# Nanobody mutations at the surface of a GK1464-like protein

The target was a GK1464-like domain-containing protein from Paenibacillus, possibly a single domain of it.

Target sequence: MTTTHNASTPLQAIEDELERSAARIMADFAVDSCVAFVGKEKEDRLHAGYSVRRGNDFILIRRLHAATAAGGYRPVEDRWTLEIDNRVAGEGYPDVEAALDAAGIFTRK

Starting nanobody sequence: QVQLVESGGGLVQAGGSLRLSCAASGFTISDYPFHWYRQAPGKEREWVAAISISGRSTHYADSVKGRFTISRDNAKNTVYLQMNSLKPEDTAVYYCNVIKFRGDSTAQEYWGQGTQVTVSS

Folding the sequences together gives this model.
């Protein structure tokens, strides 16, 4: 049996991609922090997106992902859910920027 | 039952070091990112650090950058916070945090009870 130390798991792969986007959000928007977020619900379902801090608010911008036949995960929908302090504040946002705007988070410029 | 238990706090002189542990039970941490928070007396809880699932990405509040290091040991189901060059303003109760989703897609934050860190001048 061969063990490889270079392979990312499916969850790690999602997280790595989100970390790159989180860095862009942190650079472009007036937030205190933005980190990739992955929240497994069950083996074939997870929520992924961003954990954002603005002052004392805890903000999640997330969407549901489902397992694929190829062994990874893909978004079930192209729409984002906004949570503020563990409560859904809105659903159906077409992109992360729309969810940030709804949360009162504006570009740094 | 999901449970997080922080330990490793105590009284330490300024300039000293402590390592905090967050032992998880009721689930396997390998699929979850983790965060540390702290709350000083009379202040709001503030975010301190985050670690990715893989452990390859770490993030820190500006006030602790270069002094604190978050890490994980999935085999021990434990997350750590190494705190070096401690200052009196680091005095707080420290909490670890994870978010898990229930079968109905609702999010639940899980927090430990916290561990007190007191830094004397």
């Amino acid at each position: 049996m061969t063990t490889t130390h270079n392979a990312s798991t499916p969850l790690q792969a999602i997280e790595d991609e989100l970390e790159r986007s989180a860095a862009r959000i942190m650079a472009d928007f007036a937030v205190d922090s933005c980190v990739a977020f992955v929240g497994k619900e069950k083996e074939d379902r997870l929520h992924a997106g961003y954990s954002v801090r603005r002052g004392n608010d805890f903000i999640l911008i997330r969407r549901l992902h489902a397992a694929t036949a190829a062994g990874g995960y893909r978004p079930v929908e192209d729409r984002w859910t906004l949570e503020i302090d563990n409560r859904v504040a809105g659903e159906g946002y077409p992109d992360v920027e729309a969810a940030l705007d709804a949360a009162g988070i504006f570009t740094r410029k | 039952q999901v449970q997080l238990v922080e330990s490793g706090g105590g009284l330490v002189q300024a300039g000293g070091s402590l390592r905090l542990s967050c032992a998880a039970s009721g689930f396997t941490i390998s699929d979850y990112p983790f965060h540390w928070y702290r709350q000083a007396p009379g202040k709001e809880r503030e975010w301190v650090a985050a670690i990715s699932i893989s452990g390859r990405s770490t993030h820190y509040a500006d006030s602790v950058k270069g002094r604190f290091t978050i890490s994980r040991d999935n085999a021990k189901n434990t997350v750590y916070l190494q705190m070096n060059s401690l200052k009196p303003e680091d005095t707080a109760v420290y909490y670890c945090n994870v978010i898990k989703f229930r079968g109905d897609s609702t999010a639940q934050e899980y927090w430990g009870q916290g561990t007190q860190v007191t830094v004397s001048s």

The site comprised a helix bearing Leu11, Gln12, Glu15, Asp16 and Glu19, and neighbouring strands that included Val35 to Glu41. Both chains are numbered sequentially, without an antibody numbering scheme. All binding outcomes were judged from predicted interfaces, so neither they nor the structures were measured. Each candidate was made from, and compared with, the best design so far, termed the incumbent.

## CDR2 against the helix

The variant changing arginine 56 to serine was predicted to bind less strongly than the incumbent. This CDR2 arginine had formed a salt bridge with target Asp16, which a short, neutral serine cannot reproduce. The loss may have mattered, although the candidate could not be docked reliably.

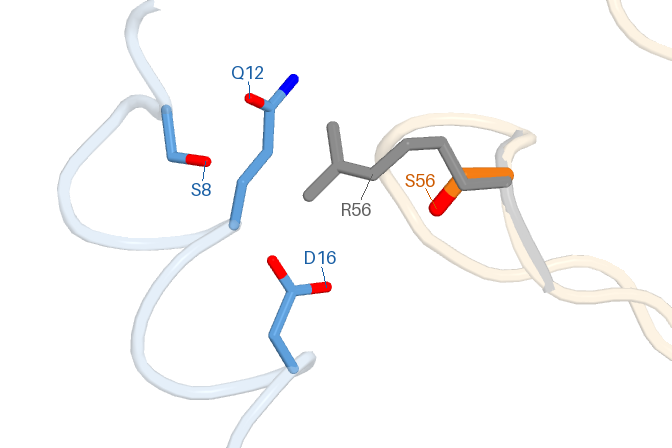
Arginine 56 to serine, overlaid on the earlier pose, with the old side chain gray, the new one orange and target Ser8, Gln12 and Asp16 blue. Dashes in these pictures mark polar contacts in a single prediction; the text counts only contacts that most of the models share.

Together, isoleucine 53 to tyrosine and serine 105 to asparagine greatly reduced predicted binding. Binder Ile53 had rested against target Leu11, Glu15 and Val38, while Ser105 in CDR3 had hydrogen-bonded to target Glu41 and Arg45. No dependable pose emerged, and the two effects could not be separated.

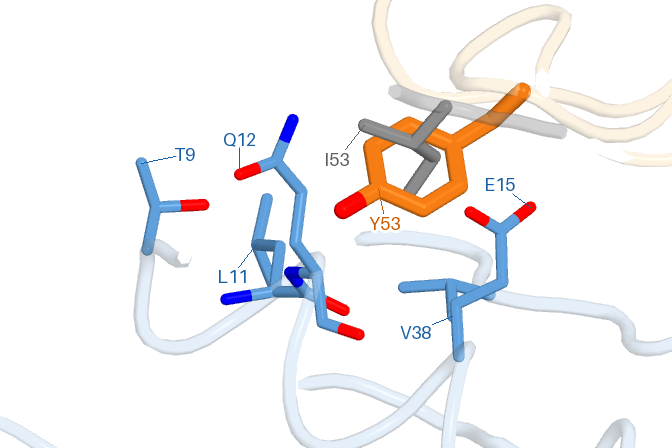
Isoleucine 53 to tyrosine, with target Leu11, Glu15 and Val38.

## The strands and adjoining helix

Proline 33 to serine with serine 52 to tyrosine greatly stabilized the modelled complex. Binder Pro33 in CDR1 had only grazed the target. Serine supplied the backbone NH that proline lacks, and both its backbone and side chain hydrogen-bonded to the backbone of target Val38. Binder Tyr52 extended a contact with target Glu15 to include hydrogen bonds to Glu19 and the Ala36 backbone. The pose shifted, and binder Asp31 traded its salt bridge with target Lys40 for a backbone pairing. This candidate became the incumbent.

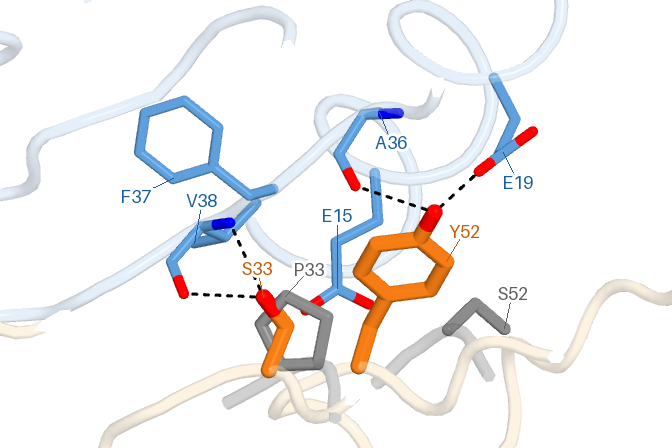
Proline 33 to serine and serine 52 to tyrosine, with target Glu15, Glu19, Ala36 and Val38.

For isoleucine 99 to proline with glutamate 109 to lysine, predicted binding was far weaker than the incumbent's. In CDR3, Ile99 had covered target Phe37 and Leu60, and Glu109 had contacted target Phe58 and Asn86. The new pose was uncertain, and either a distorted backbone or the charge reversal could have been responsible.

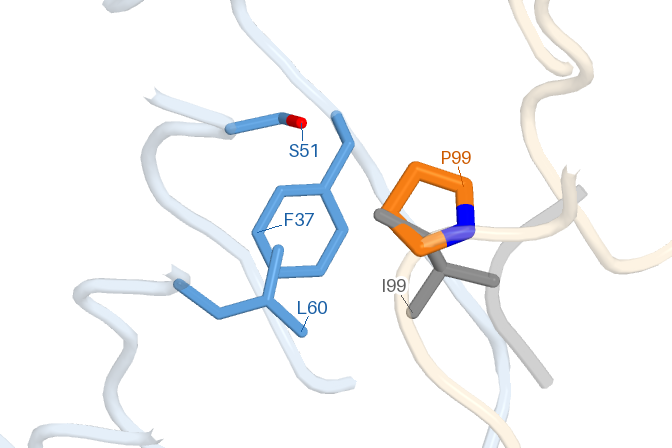
Isoleucine 99 to proline, with target Phe37, Ser51 and Leu60.

The tyrosine 52 to phenylalanine variant was expected to bind about as strongly as the incumbent. Removing the hydroxyl removed both hydrogen bonds, but the ring kept its neighbours and also reached target Phe37 and Val38. Those bonds therefore appeared dispensable.

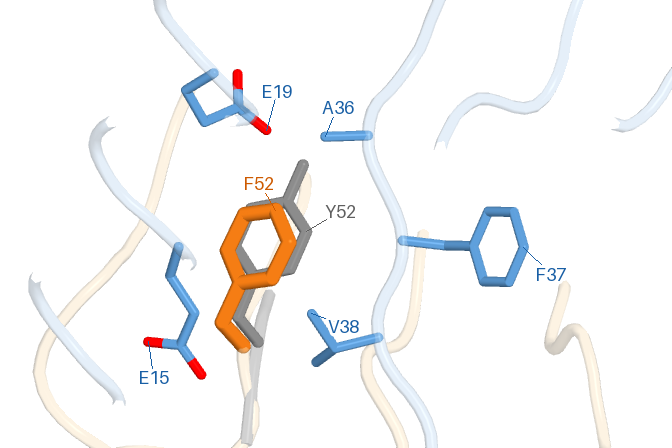
Tyrosine 52 to phenylalanine, with target Glu15, Glu19 and Ala36 to Val38.

In this binder, serine 105 to proline did not appreciably alter predicted binding. In the shifted pose, this residue bonded to target Arg62 through its backbone, and proline preserved that bond, probably explaining the tolerance.

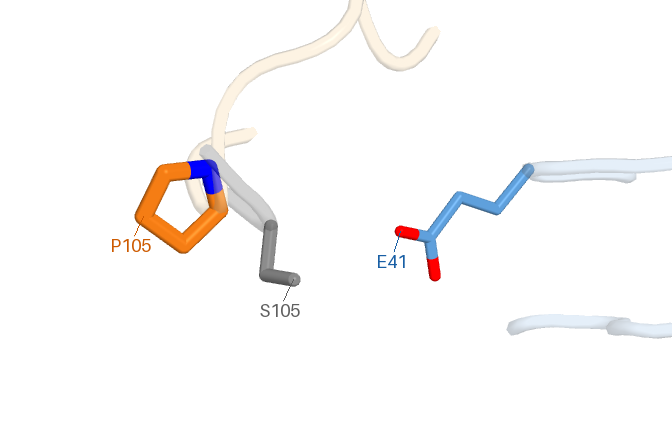
Serine 105 to proline, with target Glu41.

Tyrosine 52 to phenylalanine with isoleucine 99 to glutamine destabilized the modelled complex. Binder Phe52 touched only target Glu15 and Ala36, while Gln99 kept target Leu60 but exchanged Phe37 for Phe58. Since Phe52 alone had been tolerated, the likelier cause was the polar amide on a hydrophobic patch.

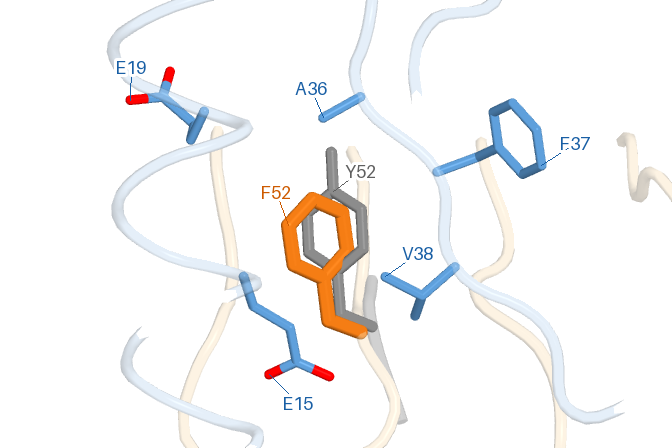
Tyrosine 52 to phenylalanine, with target Glu15, Glu19 and Ala36.

Predicted binding of the candidate combining serine 33 to aspartate and isoleucine 53 to valine fell far below the incumbent's. Binder Asp33 brought negative charge near target Glu15 and lost the backbone pairing with Val38. The smaller Val53 retained target Leu11 but lost Val38 and Gly39, and binder Asp31 no longer paired with the backbone of target Lys40. Repulsion and looser packing may both have contributed.

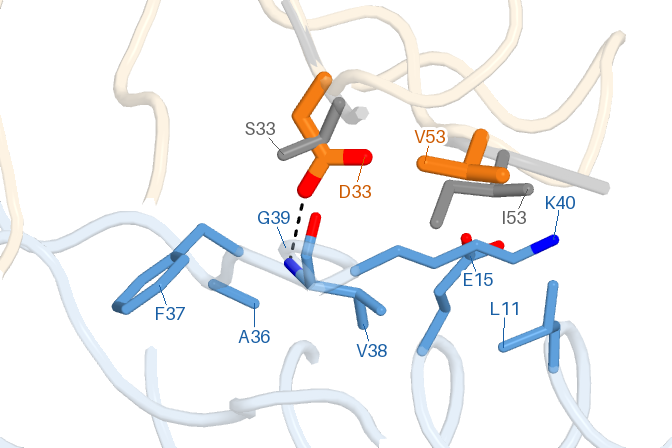
Serine 33 to aspartate and isoleucine 53 to valine, with target Leu11, Glu15 and Val38.

## The acidic helix face and the CDR1 flank

The serine 57 to valine variant was predicted to bind less strongly than the incumbent. The CDR2 serine had hydrogen-bonded to target Glu15 and Asp16, whereas valine merely brushed them, and binder Tyr52 lost its bond to target Ala36. A nonpolar side chain seemed poorly suited to these carboxylates.

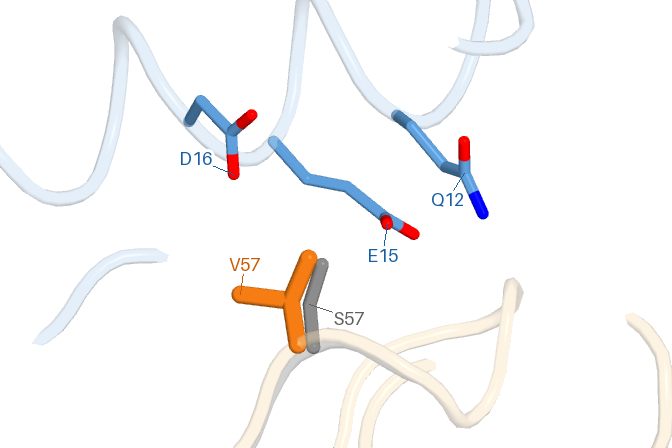
Serine 57 to valine, with target Gln12, Glu15 and Asp16.

Tyrosine 52 to serine with alanine 107 to glycine made little difference to predicted binding. Binder Ser52 kept only a faint contact with target Glu15, while Gly107 preserved a backbone bond to target Glu83. Tolerance of this reversion suggested that the earlier gain owed more to binder Ser33 than to Tyr52, although Ser33 was never introduced alone.

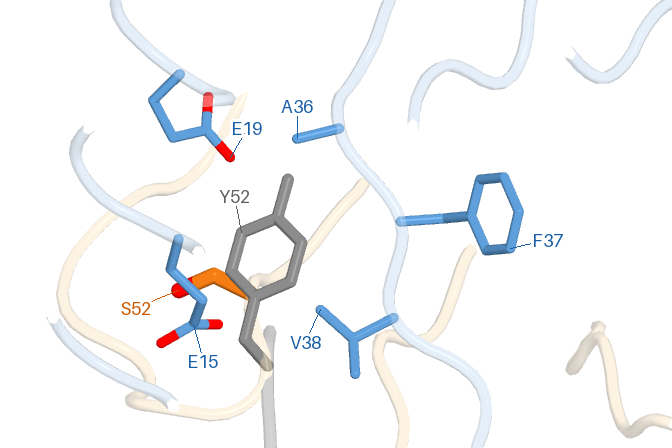
Tyrosine 52 to serine, with target Glu15, Glu19 and Ala36.

Serine 57 to lysine left the modelled complex about as stable as before. Salt bridges to target Asp16 and Glu19 replaced the hydrogen bonds to Glu15 and Asp16. Unlike valine, lysine offered the acids a polar partner, apparently an even exchange.

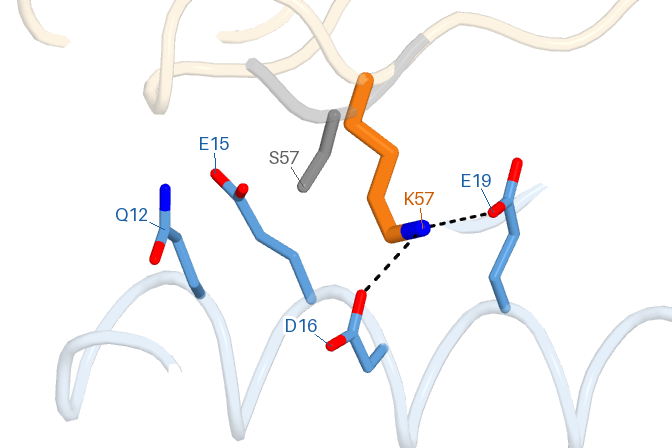
Serine 57 to lysine, with target Glu15, Asp16 and Glu19.

For tyrosine 32 to asparagine, predicted binding was stronger than the incumbent's. The CDR1 tyrosine had lain against target Gly39, whereas asparagine only skimmed Val38 and Gly39. These contacts did not explain the gain. The candidate became the incumbent.

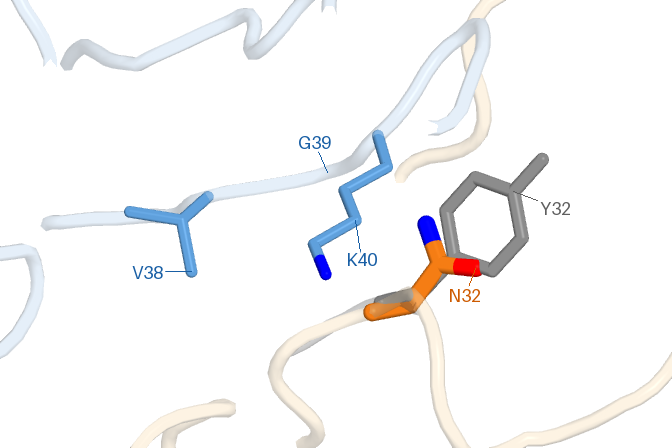
Tyrosine 32 to asparagine, with target Val38, Gly39 and Lys40.

The variant carrying isoleucine 53 to tyrosine and histidine 59 to aspartate was expected to bind far less strongly than the incumbent. Binder Tyr53 still met target Leu11 and Val38 but touched Leu46 instead of Lys40. Binder Asp59 replaced a hydrogen bond to target Glu19 with a close approach of like charges. Repulsion was a plausible cause, though the bulkier ring could have contributed.

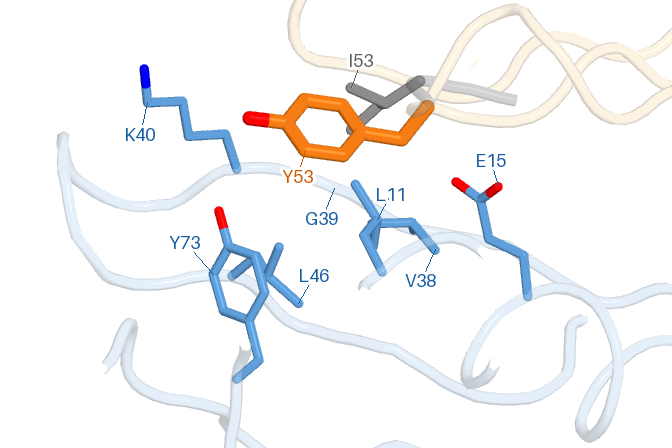
Isoleucine 53 to tyrosine, with target Leu11, Val38, Lys40 and Leu46.

Tyrosine 52 to leucine had little effect on predicted binding. Leucine kept contact with target Glu15 and Ala36 but lost Glu19 and the Ala36 hydrogen bond, while binder Ser54 and Ser57 gained bonds to target Gln12. Again, the position seemed permissive.

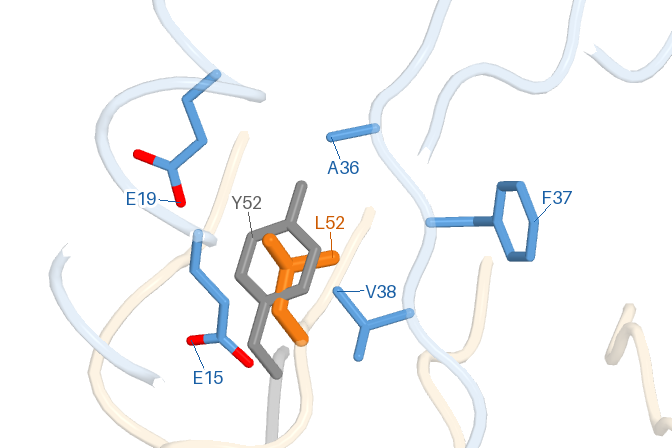
Tyrosine 52 to leucine, with target Glu15, Glu19 and Ala36.

## The CDR2 and CDR3 loop tips

Serine 54 to threonine with threonine 106 to leucine left the modelled complex essentially as stable as the incumbent's. Binder Thr54 kept the hydrogen bonds to target Glu15, added one to Gln12 and touched Leu11. Binder Thr106 had made no consistent contact, and leucine only grazed target Glu83 and Asn86. The retained hydroxyl at 54 and the peripheral location of 106 may explain the tolerance.

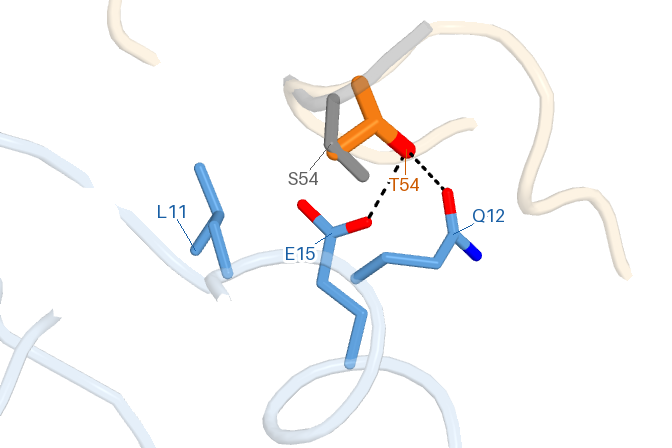
Serine 54 to threonine, with target Leu11, Gln12 and Glu15.

Predicted binding of the alanine 107 to phenylalanine variant exceeded the incumbent's. Alanine had scarcely reached the target, whereas the ring settled against target Phe37, Gly39, His47 and Arg62, and its backbone bonded to Glu83. Binder Phe101 relinquished target His47 and Arg62, suggesting that the new ring filled this surface better. The mutation was retained.

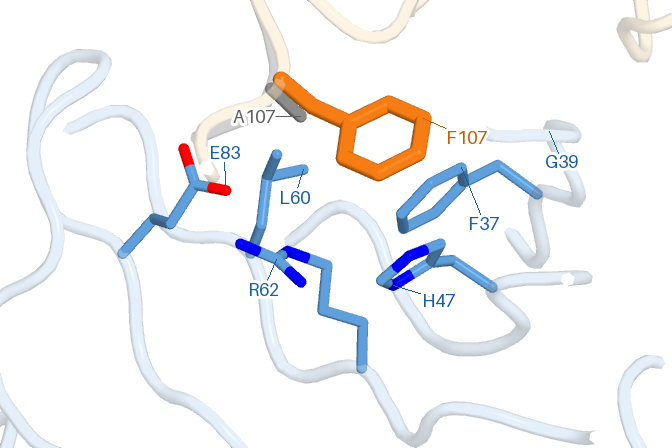
Alanine 107 to phenylalanine, with target Phe37, Gly39, His47, Arg62 and Glu83.

## What the predictions favor

The best design combined Asn32, Ser33, Tyr52 and Phe107. Its interface was confidently modelled, and its predicted binding far exceeded that of the starting nanobody.

Final sequence: QVQLVESGGGLVQAGGSLRLSCAASGFTISDNSFHWYRQAPGKEREWVAAIYISGRSTHYADSVKGRFTISRDNAKNTVYLQMNSLKPEDTAVYYCNVIKFRGDSTFQEYWGQGTQVTVSS

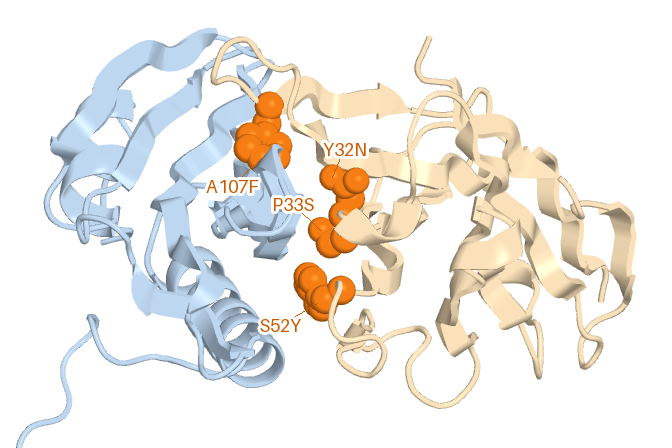
The final complex, with the target pale blue, the binder pale orange and side chains differing from the start as orange spheres.

Along the target strand, the predictions favored backbone pairing from binder positions 31 and 33 to Lys40 and Val38, with serine at 33 and asparagine over tyrosine at 32. Around target Phe37, they favored hydrophobic packing from isoleucine at binder position 99 and phenylalanine at 107. Binder Ile53 covered target Leu11 and Val38, and its replacements fared poorly, though only in double mutants.

The acidic helix suited hydrogen-bond donors or positive charges on the binder: serine or threonine at 54, serine or lysine at 57 and histidine at 59. Arginine was preferred to serine at 56 in the starting pose, while positions 52 and 105 later tolerated substitution. The predictions argued against valine at 57 and, less conclusively because the mutations were paired, against proline or glutamine at 99 and acidic side chains facing target Glu15 or Glu19.